Nanobody edits against a Bacillus DUF3850 protein

The starting design was a 116-residue nanobody (VHH), modelled against a DUF3850 domain-containing protein from Bacillus. The structures were all computed, and each verdict on binding is a prediction drawn from the modelled interface, not a measurement.

Target sequence: MPIRHKLKILPEYFDCVCNDEKTFEIRKNDRGFKVGDLLELYEYIPEKDEYTGRVVIREVTYMTDYAQKDNYVVMAINRLSLIENGAKEAERLSKEIQKHVNSMRRKKREAAE

Starting nanobody: EVQLVESGGGLVQAGGSLGLSCSASGLNFRLYIMGWYRQAPGKQREFVARISGKGEIIYADTVKGRFTISRDNAKNTVYLQMNSLKPEDTAVYYCSSQLSMDFFYWGQGTLVTVSS

Computed backbone of the complex, before any changes:
């Protein structure tokens, strides 16, 4: 089973990933990213410590650390068409992720009270 | 080689104004979110403002209404206009460029001192 990595993404880039305009991610490889893994990208505003409620899933299809800062990798990311039953799995994961996002937004509201 | 070079820092009296600029080289400027952070002595670096290549802007609450961030993609330059300055705004101001959540380039910083 591919590993699912939960990552935050800036709002400025979220739509670019969704529209396949931005087909890569550069991250510190502190998670042991591998080709075949899934990225769950949660739209997040770090200055407010706030999730917007949007999420997108992508698959890592290629990686390189050529000419990167130490411990950073570039990951090519594509839609889930490369895994068995990809459309079915994408639907299942979307439902699960939306539940998780809703829960995080509730906890944030409760902590702020 | 990416370089971010801040300028415009200096000494200014409370209530005054100061404009900072940051010149970027070695990167495709319009692809990067440009930002300003500041660090007062003995404190952690804090967010001030950022602006995307598409012009989307976010400010820290402590500077809203007083500071204005802008960018000129033709000149590879980002600006921070600081008005109604307070002694609490005294800090080293750092230019940043960012392509993802955790991928940053930083400038060397420019000192802004606001005297009462």
């Amino acid at each position: 089973m591919p590993i699912r990595h939960k990552l935050k993404i800036l709002p400025e880039y979220f739509d670019c990933v969704c529209n396949d305009e931005k087909t890569f991610e550069i991250r510190k490889n502190d998670r042991g990213f591998k080709v075949g893994d899934l990225l769950e990208l949660y739209e997040y505003i770090p200055e407010k410590d706030e999730y917007t409620g949007r999420v997108v899933i992508r698959e890592v299809t290629y990686m390189t650390d050529y000419a990167q800062k130490d411990n950073y990798v570039v990951m090519a990311i594509n839609r889930l068409s490369l895994i068995e039953n990809g459309a079915k799995e994408a639907e299942r994961l979307s439902k699960e992720i939306q539940k998780h996002v809703n829960s995080m937004r509730r906890k944030k509201r409760e902590a702020a009270e | 080689e990416v370089q971010l070079v801040e300028s415009g820092g200096g000494l200014v009296q409370a209530g005054g104004s100061l404009g900072l600029s940051c010149s970027a080289s070695g990167l495709n400027f319009r692809l990067y979110i440009m930002g300003w952070y500041r660090q007062a002595p003995g404190k952690q670096r804090e967010f001030v403002a950022r602006i995307s290549g598409k012009g989307e802007i976010i400010y820290a609450d402590t500077v809203k209404g007083r500071f204005t961030i802008s960018r000129d993609n033709a000149k590879n330059t980002v600006y921070l206009q600081m008005n109604s300055l307070k002694p609490e705004d005294t800090a080293v101001y750092y230019c940043s460029s960012q392509l993802s959540m955790d991928f940053f380039y930083w400038g060397q910083g420019t000192l802004v001192t606001v005297s009462s």

Numbering runs sequentially along each chain, not by an antibody scheme. The nanobody's CDR1 and CDR2 gathered around a target helix carrying Glu12 and Tyr13, with Arg50 of CDR2 forming salt bridges to the target's Glu12 and Glu47. CDR3 lay across target strand residues, including Lys8, Phe24, Ile26, Tyr44 and Tyr72, and reached Lys69 in a loop. Below, every edit is in the nanobody, and "the parent" is the best design up to that point.

1. S52R/E56A changed CDR2 residues that both rested against the target's Glu12. Predicted binding was weaker, and no reliable pose emerged. Arginine might seem a natural partner for glutamate, but it may have been too large for the serine's place.

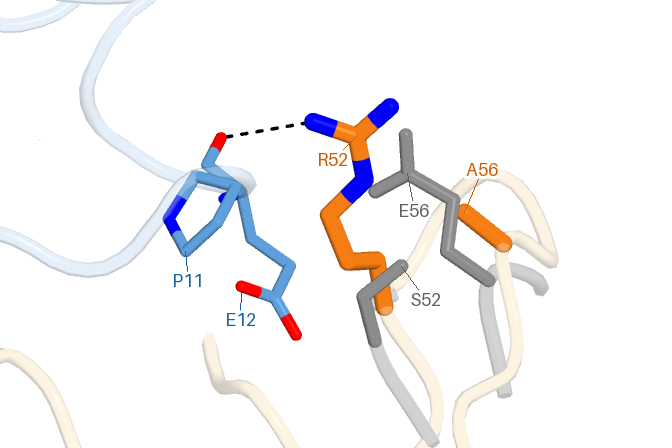
S52R/E56A near the target's Pro11 and Glu12, with old side chains gray, new ones orange and target residues blue. Dashes in these pictures mark polar contacts in a single prediction; the discussion ignores those that don't recur across predictions.

2. S100V/D102N/F104H altered CDR3, where Ser100 hydrogen-bonded to the backbone of target Ile26, and the backbones of Asp102 and Phe104 bonded to target Tyr72 and Lys69. This design was predicted to bind worse and could not be placed with confidence. Valine lacks serine's hydroxyl, which is one possible cause.

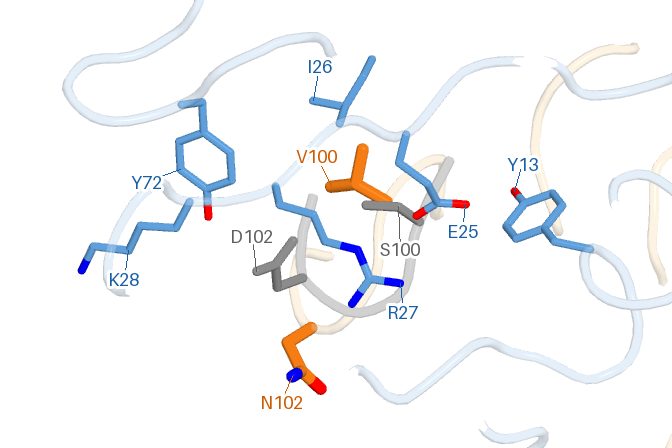
S100V/D102N with the target's Ile26, Arg27, Lys28 and Tyr72.

3. I33L/I58R replaced a CDR1 isoleucine lying against target Glu12 and Tyr13, and a CDR2 isoleucine that only grazed Glu12. Predicted binding was much stronger, and this became the parent. Leu33 kept the packing and added a backbone hydrogen bond to Tyr13, while Arg58 lay against the target's Pro11 and formed a salt bridge with Glu12. Extra positive charge plausibly suited this acidic patch, though neither edit was tested alone.

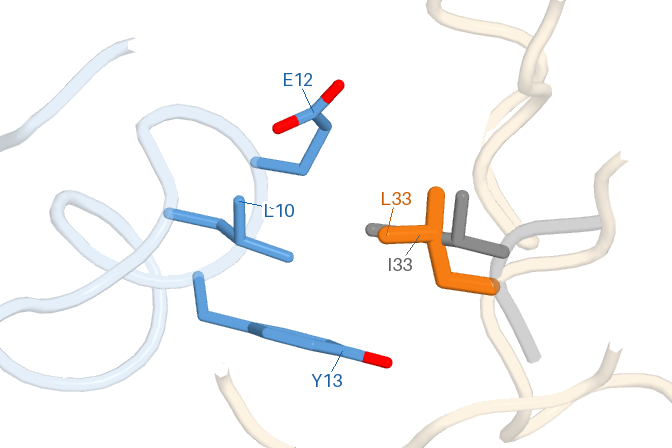
I33L beside the target's Leu10, Glu12 and Tyr13.

4. Y32F/R50Y/S100P involved Tyr32 in CDR1, which brushed target Tyr13, along with the salt-bridging Arg50 and the hydrogen-bonding Ser100. The combination was computed to be highly unfavorable, and its pose was uncertain. Tyrosine cannot supply arginine's charge, and proline both removes the hydroxyl and restricts the loop, so either could have been responsible.

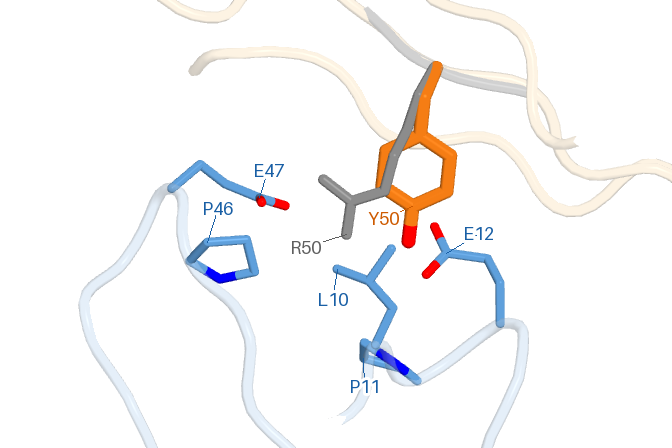
R50Y laid onto the parent's pose, near the target's Glu12, Pro46 and Glu47.

5. Y32W/F103Y enlarged the aromatic residue at the edge of target Tyr13 and added a hydroxyl to Phe103, which sat against target Ile26, Lys69 and Tyr72. The result was a better predicted binder and the next parent. Trp32 still made only glancing contact, while Tyr103 kept the ring's packing and hydrogen-bonded to the target's Gln68. That bond may have contributed, but the tryptophan's share is unknown.

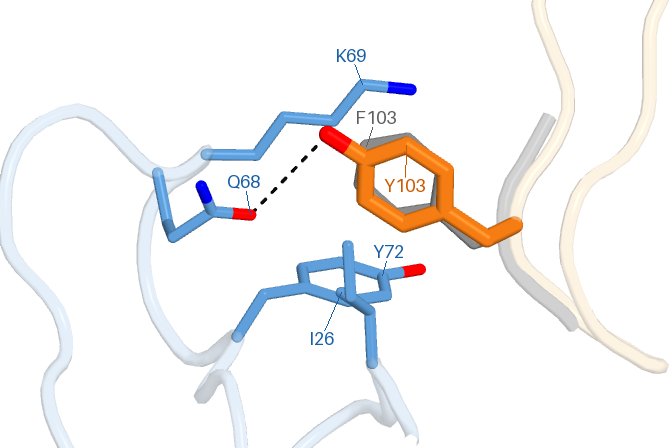
F103Y among the target's Ile26, Gln68, Lys69 and Tyr72.

6. N28T/E56Q/L99I changed Asn28 in CDR1, which had no lasting target contact, Glu56, now only skimming target Glu12, and Leu99 in CDR3, which leaned on target Phe24. Predicted binding was stronger, so all three edits were carried forward. Thr28 stayed clear of the target, Gln56 settled against Glu12, and Ile99 packed against Ile26 instead of Phe24. Removing a negative charge near Glu12 may have helped. The gain came despite the loss of hydrogen bonds from the nanobody's Asp102, Tyr103 and Phe104.

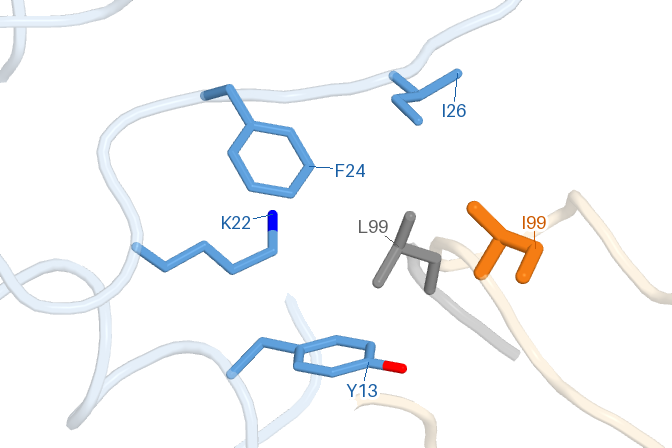
L99I near the target's Phe24 and Ile26.

7. K54N/M101H replaced Lys54 in CDR2, which formed a salt bridge with target Glu21, and Met101 in CDR3, which nestled among target Lys8, Ile9, Leu10, Tyr44 and Pro46. The design was predicted to bind far worse. Asn54 made no steady contact and His101 lost Ile9 and Leu10, although the hydrogen bonds from Tyr103 and Phe104 returned. Both the missing charge and a polar ring in a largely nonpolar site could have hurt.

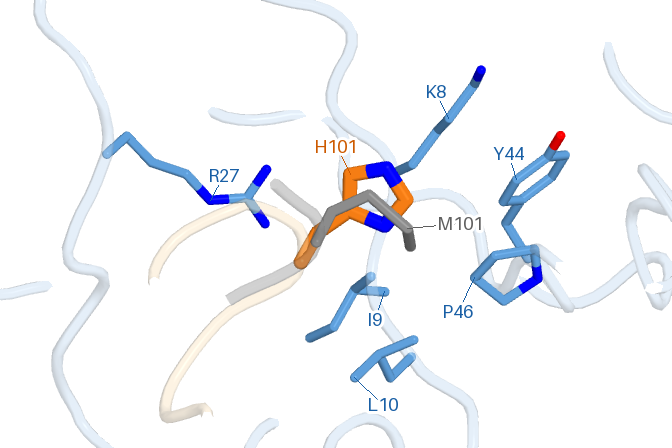
M101H with the target's Lys8, Ile9, Leu10, Tyr44 and Pro46.

8. R50F/M101F put phenylalanine in place of the arginine bridging target Glu12 and Glu47, and of the methionine beside target Leu10 and Tyr44. Predicted binding was much weaker, and the pose shifted. Phe50 lay against Glu12, Tyr13 and Cys16, while Phe101 kept most of methionine's neighbours but lost Pro46. The nanobody's Tyr37 and Ser52 found new hydrogen bonds, and Leu33 lost its bond to Tyr13. The new contacts apparently could not replace Arg50's salt bridges.

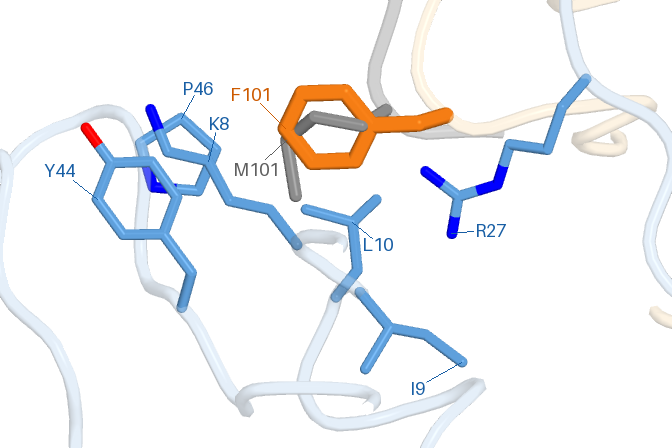
M101F with the target's Lys8, Ile9, Leu10, Tyr44 and Pro46.

9. L31F/R50D/S52T edited Leu31 in CDR1, which lightly touched target Tyr13, plus Arg50 and Ser52, both against target Glu12. This was a far poorer predicted binder. Phe31 and Thr52 kept the old contacts, but Asp50 put a negative charge close to Glu12, making repulsion the likeliest cause. The nanobody's Arg58 picked up a salt bridge to Glu47 while giving up its packing against target Pro11 and Ile45.

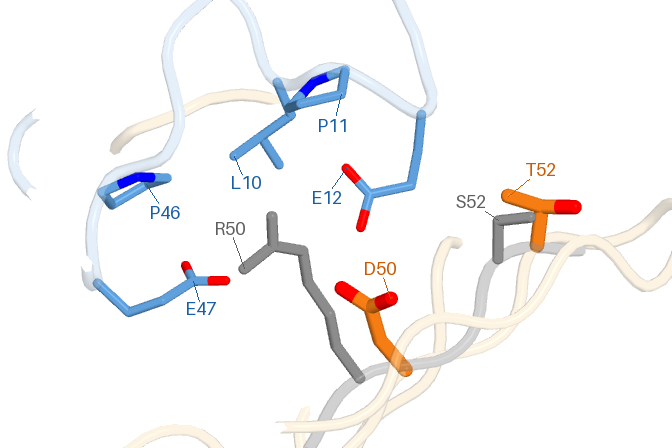
R50D/S52T near the target's Pro11, Glu12 and Glu47.

10. W32N/Q98L/I99L changed Trp32, which in this parent rested on target Phe24, Gln98 in CDR3, which met target Leu10 and bonded through its backbone to Tyr13, and Ile99, which lay on target Ile26. The edits were computed to be strongly unfavorable. Leu98 preserved the glutamine's contacts, but Asn32 and Leu99 only skimmed the surface. Lost hydrophobic packing on Phe24 and Ile26 was a likely reason.

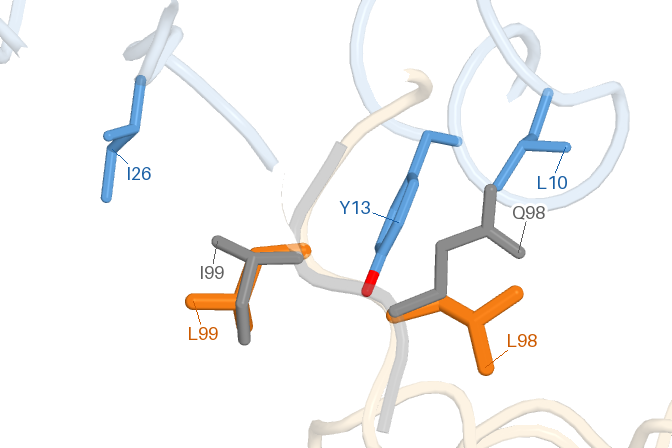
Q98L/I99L beside the target's Leu10, Tyr13 and Ile26.

11. K54R/D102E/Y103F made conservative swaps at Lys54, paired with target Glu21, at Asp102, just touching target Tyr72, and at Tyr103, against target Ile26, Lys69 and Tyr72. Predicted binding was much weaker. Arg54 kept the salt bridge, Phe103 kept the packing, and Glu102 touched the target only lightly. The contacts did not explain the drop.

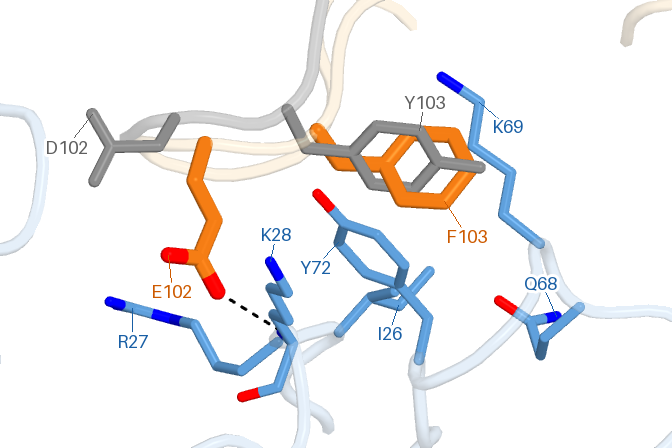
Y103F/D102E with the target's Ile26, Arg27, Lys28, Lys69 and Tyr72.

12. R50G/Y103W removed the side chain bridging target Glu12 and Glu47 and enlarged the ring beside target Ile26, Lys69 and Tyr72. The pair was predicted to bind much worse. Trp103 held the same neighbours, but Gly50 lost contact, and the hydrogen bonds from Leu33 and Ser100 disappeared. Arg58 again reached Glu47, which suggested that a nearby arginine could not stand in for Arg50.

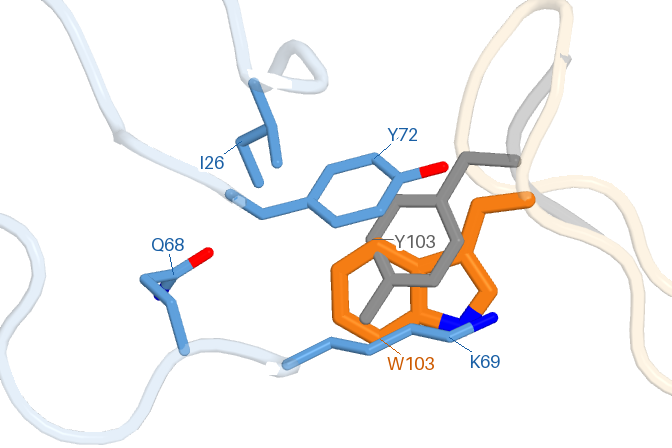
Y103W among the target's Ile26, Gln68, Lys69 and Tyr72.

13. L33I/M101A restored isoleucine where Leu33 met target Glu12 and Tyr13, and trimmed the methionine spanning target Lys8, Ile9, Leu10, Tyr44 and Pro46. Predicted binding was about the same, and the parent stayed. Ile33 kept the backbone bond to Tyr13 and also reached Leu10, while Ala101 touched only Lys8. Either methionine's extensive packing was worth less than it looked, or isoleucine compensated.

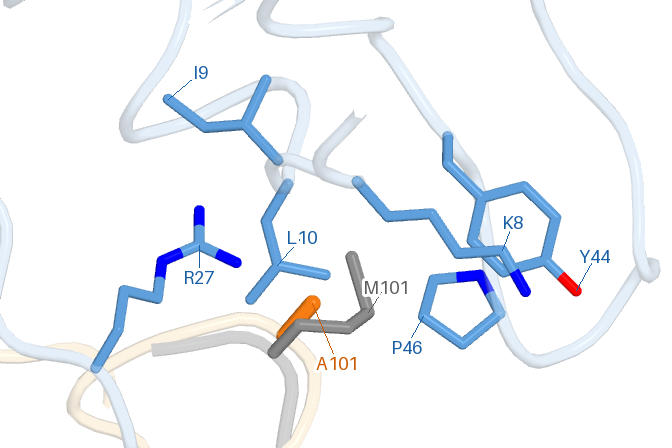
M101A with the target's Lys8, Ile9, Leu10, Tyr44 and Pro46.

14. L31Y/I99L/Y103G changed the leucine at the fringe of target Tyr13 and the CDR3 residues that shared target Ile26. A much poorer predicted binder resulted. Tyr31 remained peripheral, Leu99 traded its packing for a backbone hydrogen bond to target Lys22, and Gly103 only grazed Tyr72. Leaving Ile26 without either hydrophobic partner was probably costly.

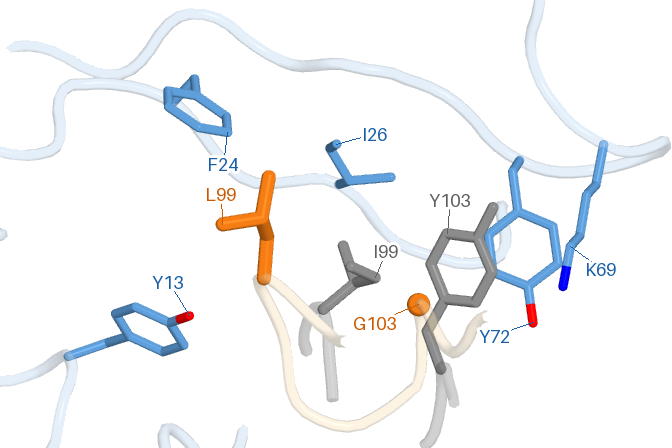
I99L/Y103G near the target's Phe24, Ile26, Lys69 and Tyr72.

15. L33A/K54E/S100K altered Leu33, against target Glu12 and Tyr13, Lys54, paired with target Glu21, and Ser100, bonded to target Ile26 and lying against Arg27. The set was computed to be very unfavorable, with no dependable pose. Each edit had a possible cost: less packing from alanine, a glutamate near Glu21, and a long, positive lysine near Arg27.

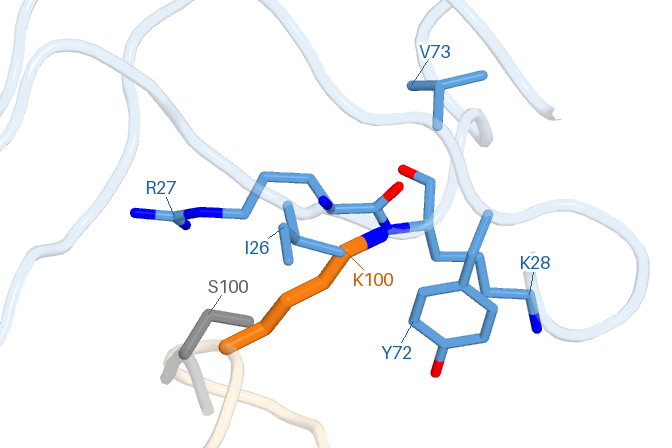
S100K laid onto the parent's pose, near the target's Ile26, Arg27 and Lys28.

16. S52D/Y103F replaced the serine against target Glu12 and took the hydroxyl off the ring beside target Ile26, Lys69 and Tyr72. Predicted binding was far weaker. Both new residues kept the old packing, and CDR3 regained backbone hydrogen bonds, but Leu33, Arg58 and Gln98 each lost contacts. An acid beside Glu12 may have unsettled that region, although Y103F was also present in design 11 and could have shared the blame.

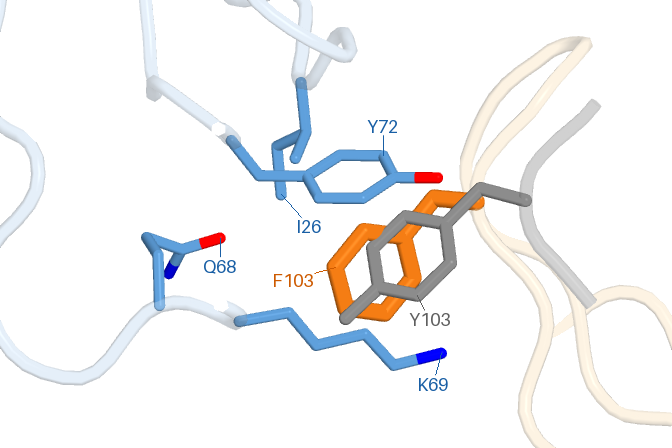
Y103F among the target's Ile26, Gln68, Lys69 and Tyr72.

17. K54L/I99Y/Y103L changed the lysine paired with target Glu21 and, again, the residues sharing target Ile26. The design was predicted to bind far worse. Tyr99 packed against target Lys22, Phe24 and Ile26 and added hydrogen bonds, but Leu54 had no salt bridge and Leu103 retained only Lys69. Leu33 and Gln98 lost their backbone bonds to Tyr13, so the bulky tyrosine may have gained contacts at their expense.

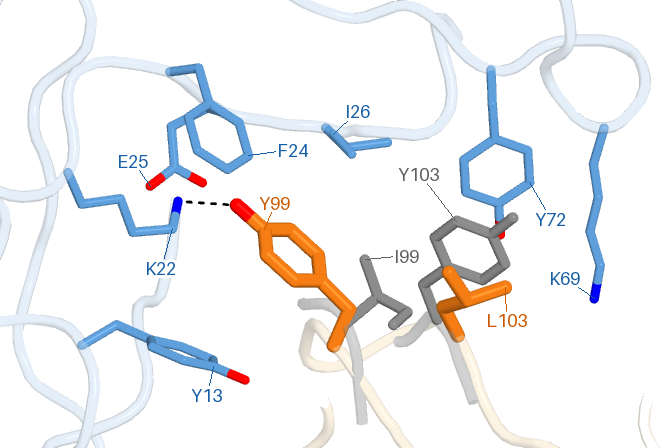
I99Y/Y103L with the target's Lys22, Phe24, Ile26, Lys69 and Tyr72.

18. L31F/L33F/I99M edited Leu31, which skimmed target Tyr13, Leu33, which packed against and bonded to it, and Ile99, on target Ile26. Predicted binding was much weaker. Phe31 had no steady contact, Met99 covered Phe24 and Ile26, and Phe33 reached Leu10 but lost the backbone bond. Arg50 also stopped packing against Glu12, hinting that the larger ring crowded this spot.

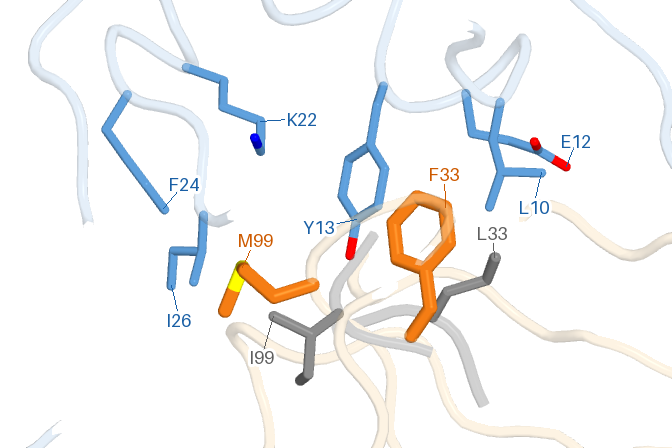
L33F/I99M with the target's Leu10, Glu12, Tyr13, Phe24 and Ile26.

19. R58E/Q98M/Y103L reversed the charge of Arg58, which bridged to target Glu12 and lay against Pro11 and Ile45. It also replaced Gln98, at target Leu10 and Tyr13, and Tyr103, at target Ile26, Lys69 and Tyr72. Predicted binding was essentially unchanged, and the parent was kept. Glu58 made only faint contact, Met98 held just the backbone bond, and Leu103 packed only against Tyr72. The nanobody's Asp102 gained packing on target Arg27 and Lys28 and a hydrogen bond to the Lys28 backbone, which may have offset those losses.

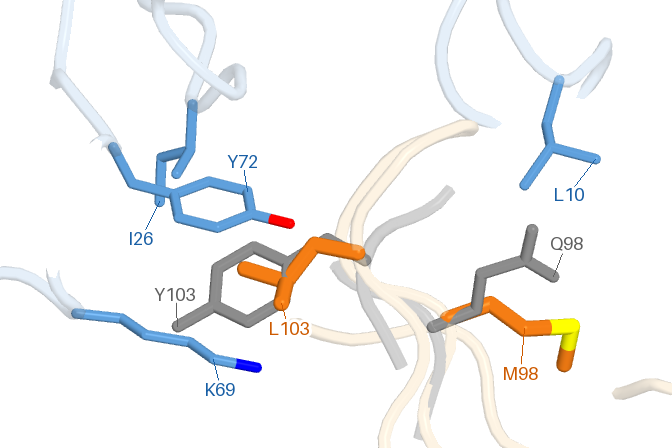
Y103L/Q98M near the target's Leu10, Ile26, Lys69 and Tyr72.

Design 6 was the best overall, carrying N28T/Y32W/I33L/E56Q/I58R/L99I/F103Y relative to the start. It was predicted to bind far better than the starting nanobody, and its interface was modelled with confidence.

Final nanobody: EVQLVESGGGLVQAGGSLGLSCSASGLTFRLWLMGWYRQAPGKQREFVARISGKGQIRYADTVKGRFTISRDNAKNTVYLQMNSLKPEDTAVYYCSSQISMDYFYWGQGTLVTVSS

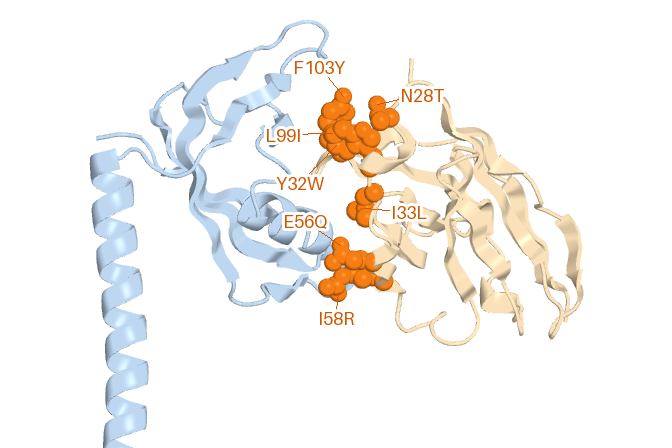
The final complex, with the target pale blue, the nanobody pale orange and side chains that differ from the start as orange spheres.

Since edits always came in groups, the lessons for single positions are inferences. The predictions most clearly favored arginine at nanobody position 50, facing the target's Glu12 and Glu47: every design replacing it was a much poorer predicted binder. Around it, they favored a small, neutral Ser52, a neutral Gln56, and Lys54 paired with target Glu21. Arg58 arrived with the largest gain but proved replaceable in one combination. Position 33 suited leucine or isoleucine against target Tyr13.

Along the target's strands, the predictions favored Trp32 on Phe24, Ile99 on Ile26, and Ser100 bonded to the Ile26 backbone. No design that replaced Ser100 gave a trustworthy pose. Tyrosine was the preferred residue at 103, though leucine was tolerated once. Position 98 kept its backbone bond to Tyr13 with several side chains, and 101 accepted methionine or, alongside Ile33, alanine.

The predictions argued against acids at 50, 52 or 54, against losing serine at 100, and against rings at 33, 99 or 101. Extra contacts did not rescue designs that disturbed the charge pairing and close fit around the target's Glu12 and Tyr13.